The target is a putative lipoprotein from Pseudomonas, possibly a single domain of it, and the binder is a 68-residue minibinder. Nothing here has been assayed: the structures and all effects on binding are a model's predictions.

Target sequence: MHVNGNKPAWNVNVSGKGMVLEREGLAPLALPYVEEKLPDGSFSVSSEANNQRIEIWVAPQRCVDSVNGSVQHLTAELRINGQAQRGCGYYGGSRDE

Starting binder: PSNIEILDIVERHVDKLPNPSPEEGDKFDPVLRKYMMMPNPTEEDLKQLERDLDAVVAEIRARRAAAQ

The predicted pose of the binder on its target:
Amino acid sequence: MHVNGNKPAWNVNVSGKGMVLEREGLAPLALPYVEEKLPDGSFSVSSEANNQRIEIWVAPQRCVDSVNGSVQHLTAELRINGQAQRGCGYYGGSRDE
Amino acid sequence: PSNIEILDIVERHVDKLPNPSPEEGDKFDPVLRKYMMMPNPTEEDLKQLERDLDAVVAEIRARRAAAQ
């Protein structure tokens, strides 16, 4: 799963091996995560690093990227220290492979 | 099985299609939602997920072939 946002730029890759968080101007974080599912098909992945709680909330809903207008199939929200940043997510296509 | 595992499975099937259109990509959404809404999917549910995704890919390939 790949989720991303803008202003500021951020992206997260999540797989069975862990999650990798990248933020503009910061070193990448490679972290384990805990997943929590909700009955409506939304879910969260959460971790901790450098005394910060990191949460990503994902829903299987259509999402249009605010910068390039591409259609993605997940909505995403990155929460760090209570600050929420919205974005989109995708599965397949032009991921980092 | 987690939702991340379900998403990894769906991704493998989407990646079988070169340059999917937005409309073609949308055909995977109902399958994804069905399995993500299961509170505790079993190994058999994941095998069925694989079959459901194969059917979506086959339908898209058939429509592409008919359009040529």
């Amino acid at each position: 799963m790949h989720v991303n946002g803008n202003k500021p730029a951020w992206n997260v890759n999540v797989s069975g091996k862990g999650m990798v968080l990248e933020r503009e101007g910061l070193a990448p974080l490679a972290l384990p995560y805990v997943e929590e599912k909700l009955p409506d098909g939304s879910f969260s992945v959460s971790s901790e690093a450098n005394n910060q709680r990191i949460e990503i909330w994902v829903a299987p809903q259509r999402c249009v990227d605010s910068v390039n207008g591409s259609v993605q199939h997940l909505t995403a929200e990155l929460r760090i220290n209570g600050q929420a940043q919205r974005g989109c997510g995708y599965y397949g296509g032009s991921r980092d492979e | 099985p987690s939702n991340i595992e379900i998403l990894d499975i769906v991704e493998r099937h989407v990646d079988k299609l070169p340059n999917p259109s937005p409309e073609e990509g949308d055909k995977f959404d109902p399958v994804l939602r069905k399995y993500m809404m299961m509170p505790n999917p079993t190994e058999e549910d994941l095998k069925q997920l694989e079959r459901d995704l194969d059917a979506v890919v086959a339908e898209i390939r058939a429509r592409r072939a008919a359009a040529q």

The starting design meets the target mainly with two helices. On helix 1, Ile4 sits among target Met1, Val14, Ser15, Tyr33, Phe43 and Val45, while the binder's Ser2 and Asn3 hydrogen-bond to target Glu35. Further along, binder Leu7, Val10, Glu11 and Val14 all lie against target Tyr91. On helix 2, Asp29 hydrogen-bonds to target His73 and Tyr91, Leu32 also meets Tyr91, and Arg33 and Met36 rest on target Pro60. Each variant is built on the best design so far, called the template, and compared with it.

## Variant 1: E11D/R33K

If E11D/R33K were made, binding would probably be unchanged. On helix 1, the shorter Asp11 stays against target Tyr91 and trades packing on Gly92 for a hydrogen bond to its backbone. On helix 2, Lys33 loses the arginine's hydrogen bond to the backbone of target Pro60 and only grazes that residue. Both mutations preserve charge, and their effects may be small or may cancel. Neither is kept.

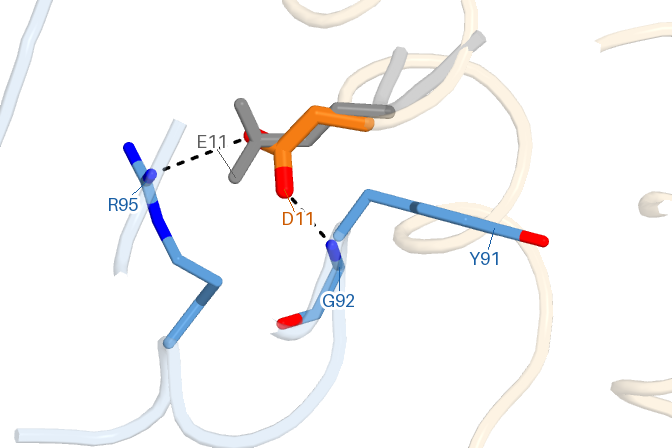
E11D near target Tyr91, Gly92 and Arg95, with the old side chain in gray, the new one in orange and target residues in blue. In every panel, a dashed line is a polar contact in that particular model; the text counts only contacts that most of the models share.

## Variant 2: L7I/D8E

According to the prediction, L7I/D8E makes the binder better at holding the target. Ile7 keeps the leucine's contacts with target Met1 and Phe43 but gives up Leu74 and Tyr91. Next along helix 1, Asp8 hardly reaches the target, whereas the longer Glu8 rests against target Ser15. Binder Pro20 also gains contact with target Gly93. The extra reach at position 8 may help, but the two mutations cannot be separated. Both enter the template.

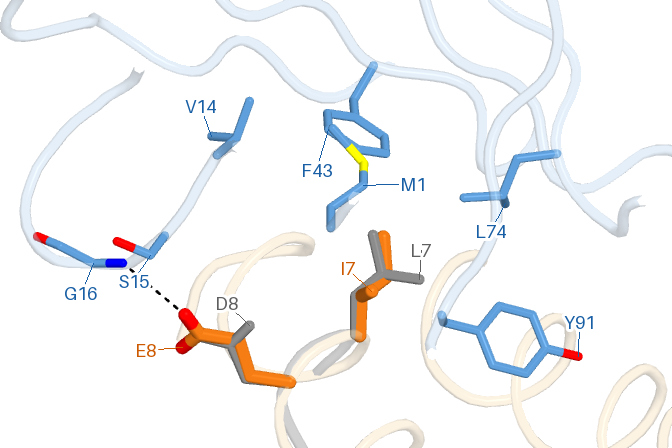
L7I/D8E with target Met1, Ser15, Phe43, Leu74 and Tyr91.

## Variant 3: E8H/V14Q

After E8H/V14Q, the binder is expected to hold on more loosely than the template does. His8 finds no stable contact where the glutamate meets target Ser15. The polar Gln14, also on helix 1, stays on target Tyr91 but loses the valine's contact with Gly92, and binder Met36 comes away from target Gly41. Either mutation could be responsible for the decline, and both are dropped.

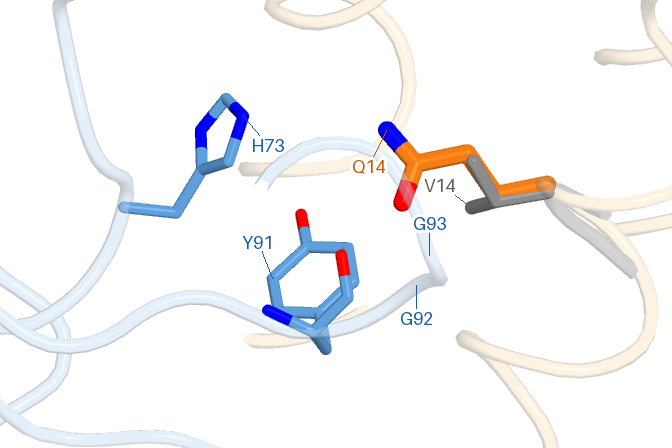
V14Q with target His73, Tyr91, Gly92 and Gly93.

## Variant 4: D29M

In silico, D29M should raise affinity for the target. Asp29 on helix 2 hydrogen-bonds to target His73 and Tyr91; methionine gives up those bonds and lies across Pro60, Gln61 and His73. Binder Pro22 and Asp26 now form hydrogen bonds with His73 instead. A carboxylate is costly to strip of water, so a longer, uncharged side chain plausibly suits this site better. Met29 is carried forward.

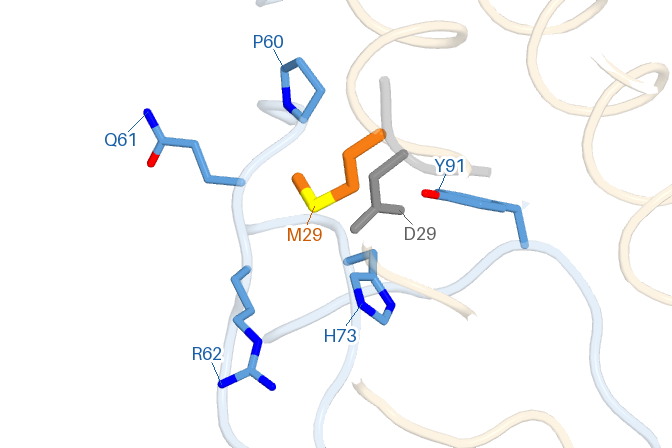
D29M with target Pro60, Gln61, Arg62, His73 and Tyr91.

## Variant 5: V14Y/D26W

With V14Y/D26W, binding would probably be compromised. Tyr14 touches the same target residues as the valine, Tyr91 and Gly92. On helix 2, Trp26 spreads over target Arg62, Val71, Gln72 and His73, at the cost of the aspartate's salt bridge to Arg62 and hydrogen bonds to His73. Binder Pro22 also loses its hold on target Val71 and His73. The added surface may not repay these losses, though Tyr14 could share the blame. The template stands.

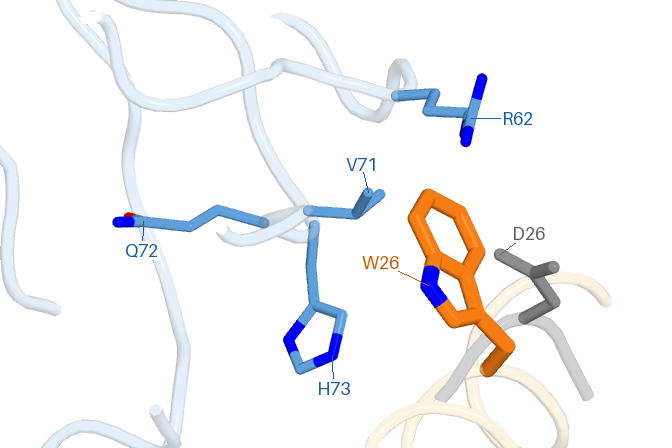
D26W with target Arg62, Val71, Gln72 and His73.

## Variant 6: V10I/P22Y

The prediction is that V10I/P22Y leaves the binder no better or worse at holding the target. Ile10 meets target Tyr91 as the valine does. Tyr22, on helix 2, keeps its backbone hydrogen bond to target His73 and extends its packing from Val71 to Gln72 and His73. Binder Glu11 gains a bond to the backbone of target Met1, but Asp26 loses its salt bridge to target Arg62 and its side-chain bond to His73. Gains and losses seem to balance, and the pair is set aside.

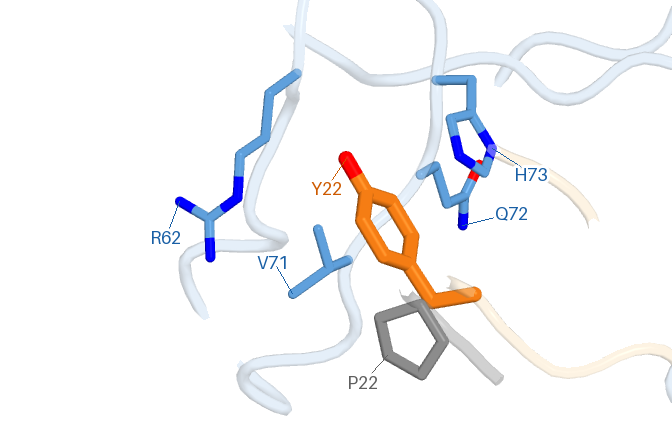
P22Y with target Arg62, Val71, Gln72 and His73.

## Variant 7: I4F

After I4F, the modelled binder holds on far more loosely than the template does. Phe4 occupies much the same hydrophobic site as the isoleucine, against target Met1, Val14, Tyr33, Phe43 and Val45. However, it loses contact with Ser15 and the backbone hydrogen bond to Glu35, and binder Glu8 loses its bond to the backbone of target Gly16. The ring is probably too bulky to let helix 1 seat properly. Ile4 stays.

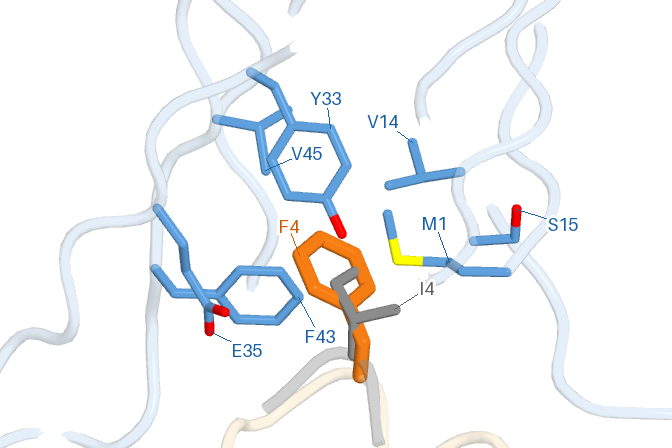
I4F among target Met1, Val14, Ser15, Tyr33, Glu35, Phe43 and Val45.

## Variant 8: I7N

Computationally, I7N should not appreciably alter affinity. In this template Ile7 touches target Met1, Phe43 and Tyr91, while the polar asparagine reaches only Met1. Binder Gly25 and Phe28 pick up contacts with target Tyr91, which may compensate. Hydrophobic packing appears dispensable at position 7, although it is only a turn from Ile4. The mutation is not adopted here.

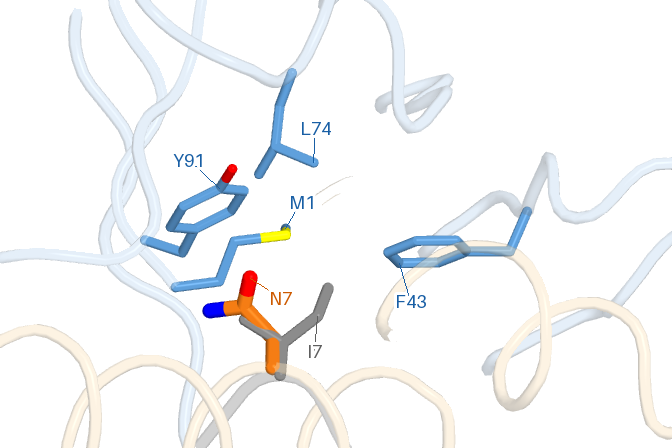
I7N with target Met1, Phe43, Leu74 and Tyr91.

## Variant 9: M29Q

If M29Q were made, binding would probably stay about the same. Gln29 remains against target His73 and replaces the methionine's packing on Pro60 and Gln61 with hydrogen bonds to the backbone of Pro60 and His73. Since glutamine matches methionine, which outperforms aspartate, this position seems to reward length and lack of charge more than hydrophobicity itself. The template keeps Met29.

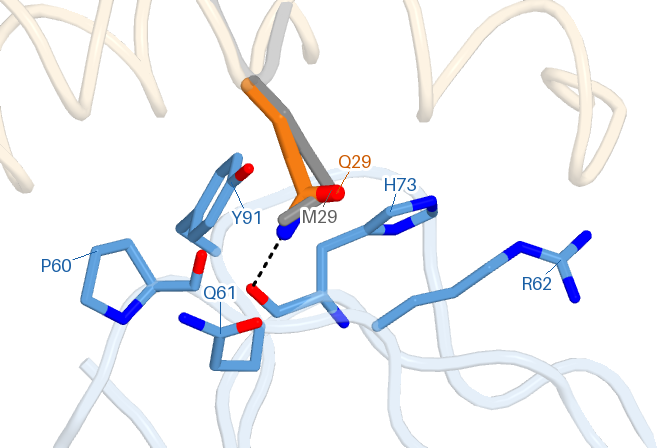
M29Q with target Pro60, Gln61, Arg62, His73 and Tyr91.

## Variant 10: L32I

By the prediction, L32I makes little difference to how well the binder holds the target. Leu32 on helix 2 spans target Pro60 and Tyr91; isoleucine, the same size but branched nearer the backbone, keeps only Tyr91. Binder Glu11 gains a hydrogen bond to the backbone of target Gly92. The site seems to tolerate this modest change of shape, and Leu32 remains.

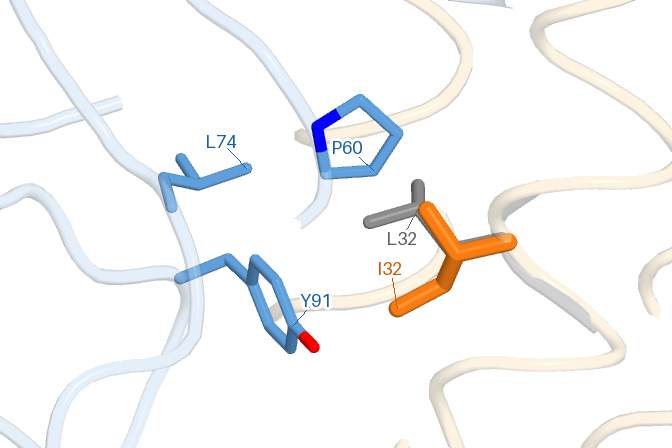
L32I with target Pro60, Leu74 and Tyr91.

## Variant 11: E11R/F28L

After E11R/F28L, the binder is expected to hold on about as tightly as the template does. Arg11 reverses the charge and loses contact with target Gly92, but still lies along Tyr91. Position 28 on helix 2 only brushes Tyr91 with either side chain. Binder Leu17 gains a backbone hydrogen bond with target Ser94, while Ile4 loses contact with target Val45 and its bond to Glu35. A negative charge at position 11 does not appear essential. Neither mutation is retained.

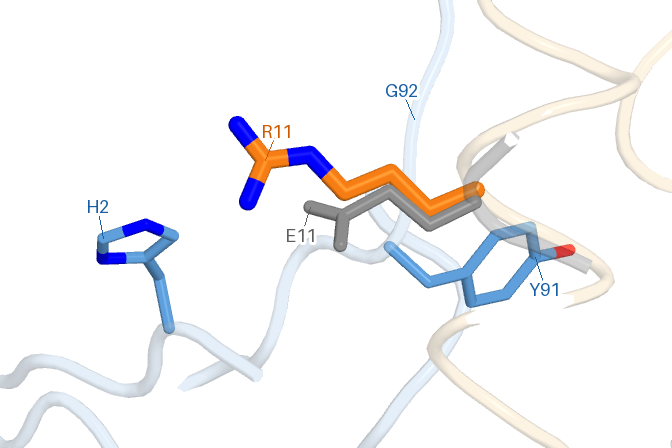
E11R with target His2, Tyr91 and Gly92.

## Variant 12: G25I

In silico, G25I should increase affinity. With no side chain, Gly25 on helix 2 scarcely contacts target His73 and Tyr91, whereas isoleucine packs against both rings. Binder Asp26 loses its backbone hydrogen bond to His73, and Glu11 gains a bond to the backbone of target Gly92. The likely benefit is that a nonpolar side chain fills empty space, perhaps also steadying the helix. Ile25 joins the template.

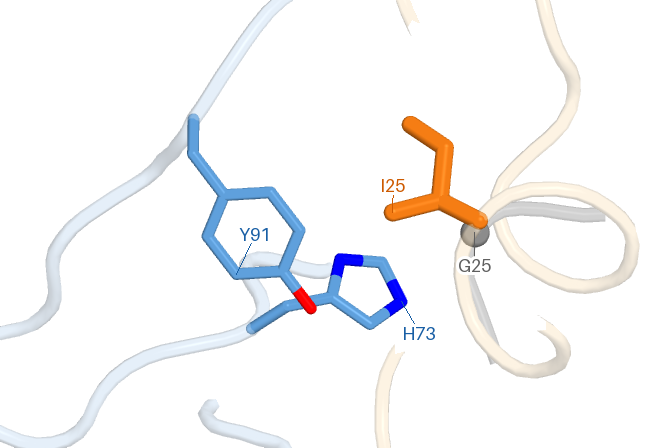
G25I with target His73 and Tyr91.

## Variant 13: I4K

If I4K were made, binding would probably be severely compromised. Lys4 still touches target Val14, Ser15 and Tyr33, but loses the isoleucine's contacts with Met1, Phe43 and Val45 and the backbone bond to Glu35. A charged, flexible side chain is a poor match for this nonpolar site. Together with I4F, this suggests that the site selects for both shape and hydrophobicity. Ile4 is kept.

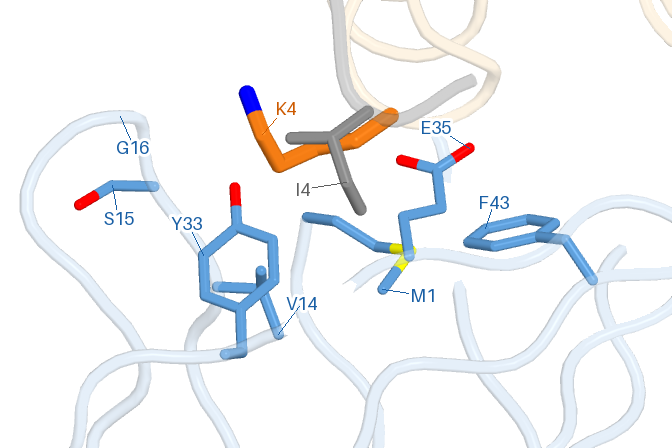
I4K with target Met1, Val14, Ser15, Tyr33, Glu35 and Phe43.

## Variant 14: I7F/I25G

According to the prediction, I7F/I25G makes the binder worse at holding the target. Phe7 adds target Leu74 and Tyr91 to the isoleucine's contacts with Met1 and Phe43. The return to Gly25 removes the packing against target His73 and Tyr91. Given the result for G25I, that reversal could explain the decline by itself; the broader contact of Phe7 does not make up for it. The pair is discarded.

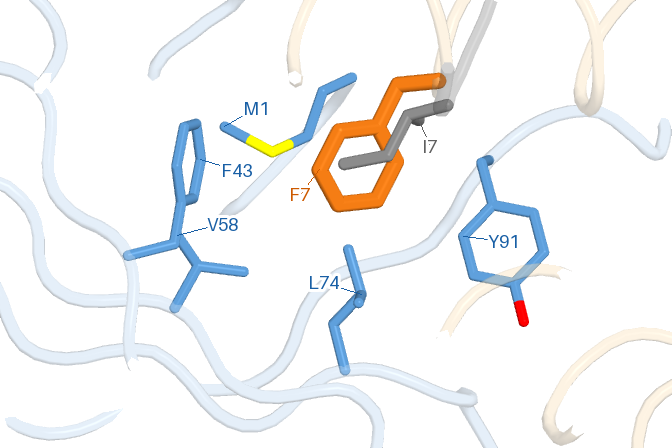
I7F with target Met1, Phe43, Val58, Leu74 and Tyr91.

## Variant 15: M37Q

After M37Q, the computed hold on the target is about as tight as the template's. Met37 on helix 2 rests against Asp40 in a target loop. Glutamine keeps that contact and adds a hydrogen bond to the Asp40 backbone. The bond brings no evident benefit, perhaps because water can satisfy the same groups equally well. Met37 remains.

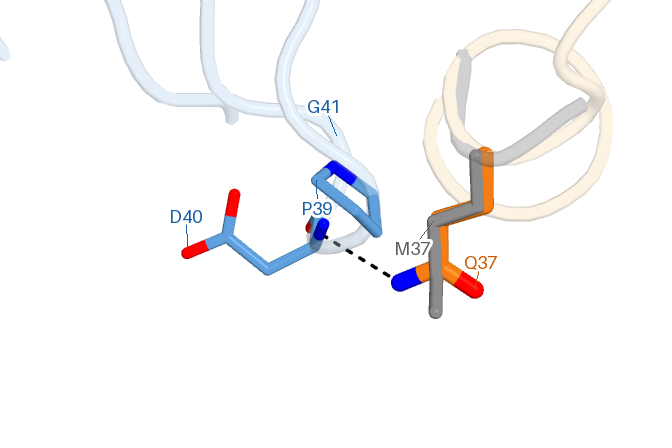
M37Q with target Pro39, Asp40 and Gly41.

## Variant 16: I7N/P41V

In silico, I7N/P41V should strengthen binding. Asn7 gives up target Phe43 and keeps Met1, and this time it also packs against Tyr91 and hydrogen-bonds to it. Position 41, in a binder loop, hardly reaches target Lys37 as either proline or valine. Binder Ser2 gains a hydrogen bond to target Glu35, and Glu11 shifts its bond from the backbone of target Gly92 to that of Met1.

I7N alone makes no predicted difference in the earlier template with Gly25. The gain could therefore come from Asn7 in its new surroundings, an indirect effect of Val41, or both. The two mutations are carried forward.

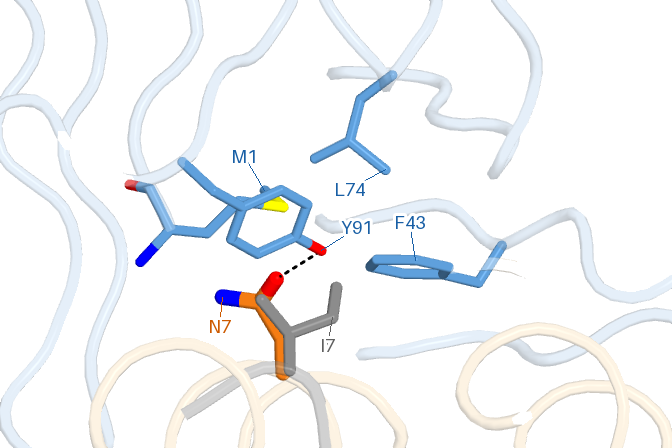
I7N with target Met1, Phe43, Leu74 and Tyr91.

## Variant 17: L32F

With L32F, binding would probably be much weaker. Phe32 keeps the leucine's contacts with target Pro60 and Tyr91 and adds Leu74. On helix 1, though, Asn7 loses its hydrogen bond to target Tyr91, Glu11 its bond to target Met1, and Ile4 its contact with target Val45. Since isoleucine is tolerated at position 32, the likely problem is bulk, with the ring disturbing the fit of the neighboring helix. Leu32 stays.

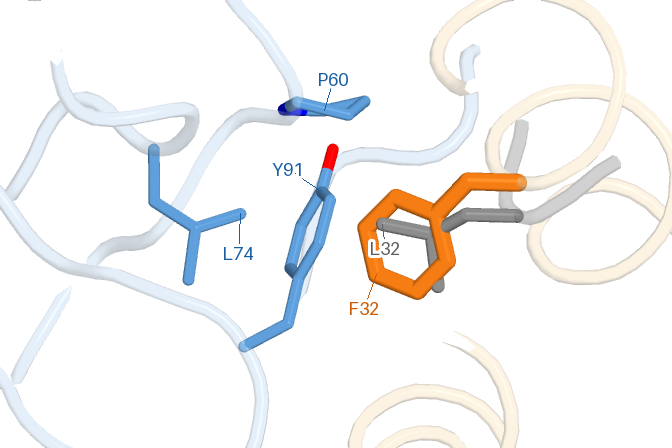
L32F with target Pro60, Leu74 and Tyr91.

## Variant 18: E11K/D15L

The prediction is that E11K/D15L makes the binder far worse at holding the target. Lys11 stays on target Tyr91 but loses the glutamate's hydrogen bond to the Met1 backbone. Position 15 on helix 1 only skims the target loop around Gly92, as either aspartate or leucine. Binder Ile4 loses its contacts with target Glu35 and Val45, and Asn7 its bond to target Tyr91. Arg11 is tolerated in an earlier pair, with the same losses at Ile4, so neither positive charge nor the contacts clearly explain a drop this large. Neither mutation is kept.

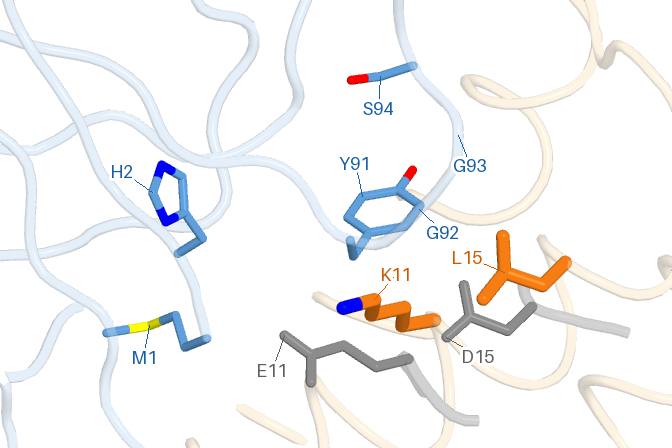
E11K/D15L with target Met1, His2, Tyr91, Gly92, Gly93 and Ser94.

## The final design and what the target favors

The best design is variant 16, which differs from the start by L7N/D8E/G25I/D29M/P41V. It is predicted to bind far better than the starting design, and its interface is modelled with confidence.

Final binder: PSNIEINEIVERHVDKLPNPSPEEIDKFMPVLRKYMMMPNVTEEDLKQLERDLDAVVAEIRARRAAAQ

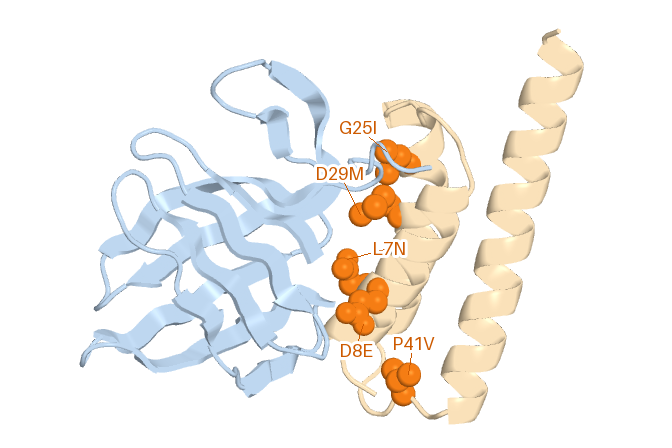
The final complex, with the target in pale blue, the binder in pale orange and the side chains that differ from the start as orange spheres.

On helix 1, the predictions favor a compact, branched hydrophobic residue at position 4, where isoleucine fits among target Met1, Val14, Tyr33, Phe43 and Val45. Binder Ser2 and Asn3 add hydrogen bonds to target Glu35 and Lys37 beside it, though neither is varied here. Position 7 accepts aliphatic or polar side chains, and Asn7 can hydrogen-bond to target Tyr91. Glu8 reaches target Ser15 and Gly16, but its benefit, like that of Val41, is never isolated. Binder Val10, Glu11 and Val14 cover Tyr91.

On helix 2, the predictions favor filling the space beside target His73 and Tyr91 with isoleucine at position 25. They also favor a long, uncharged methionine or glutamine at 29, between target Pro60 and His73, and leucine or isoleucine at 32. Asp26, paired with target Arg62, is reasonable to keep, although one variant loses that salt bridge with no predicted net cost.

The clearest things to avoid are an aromatic ring at position 4 or 32, lysine at 4, glycine at 25 and aspartate at 29. E8H/V14Q, V14Y/D26W and especially E11K/D15L are disfavored as pairs. Throughout, the predictions favor side chains that fit the available space, and touching more of the target is no guarantee of a better design.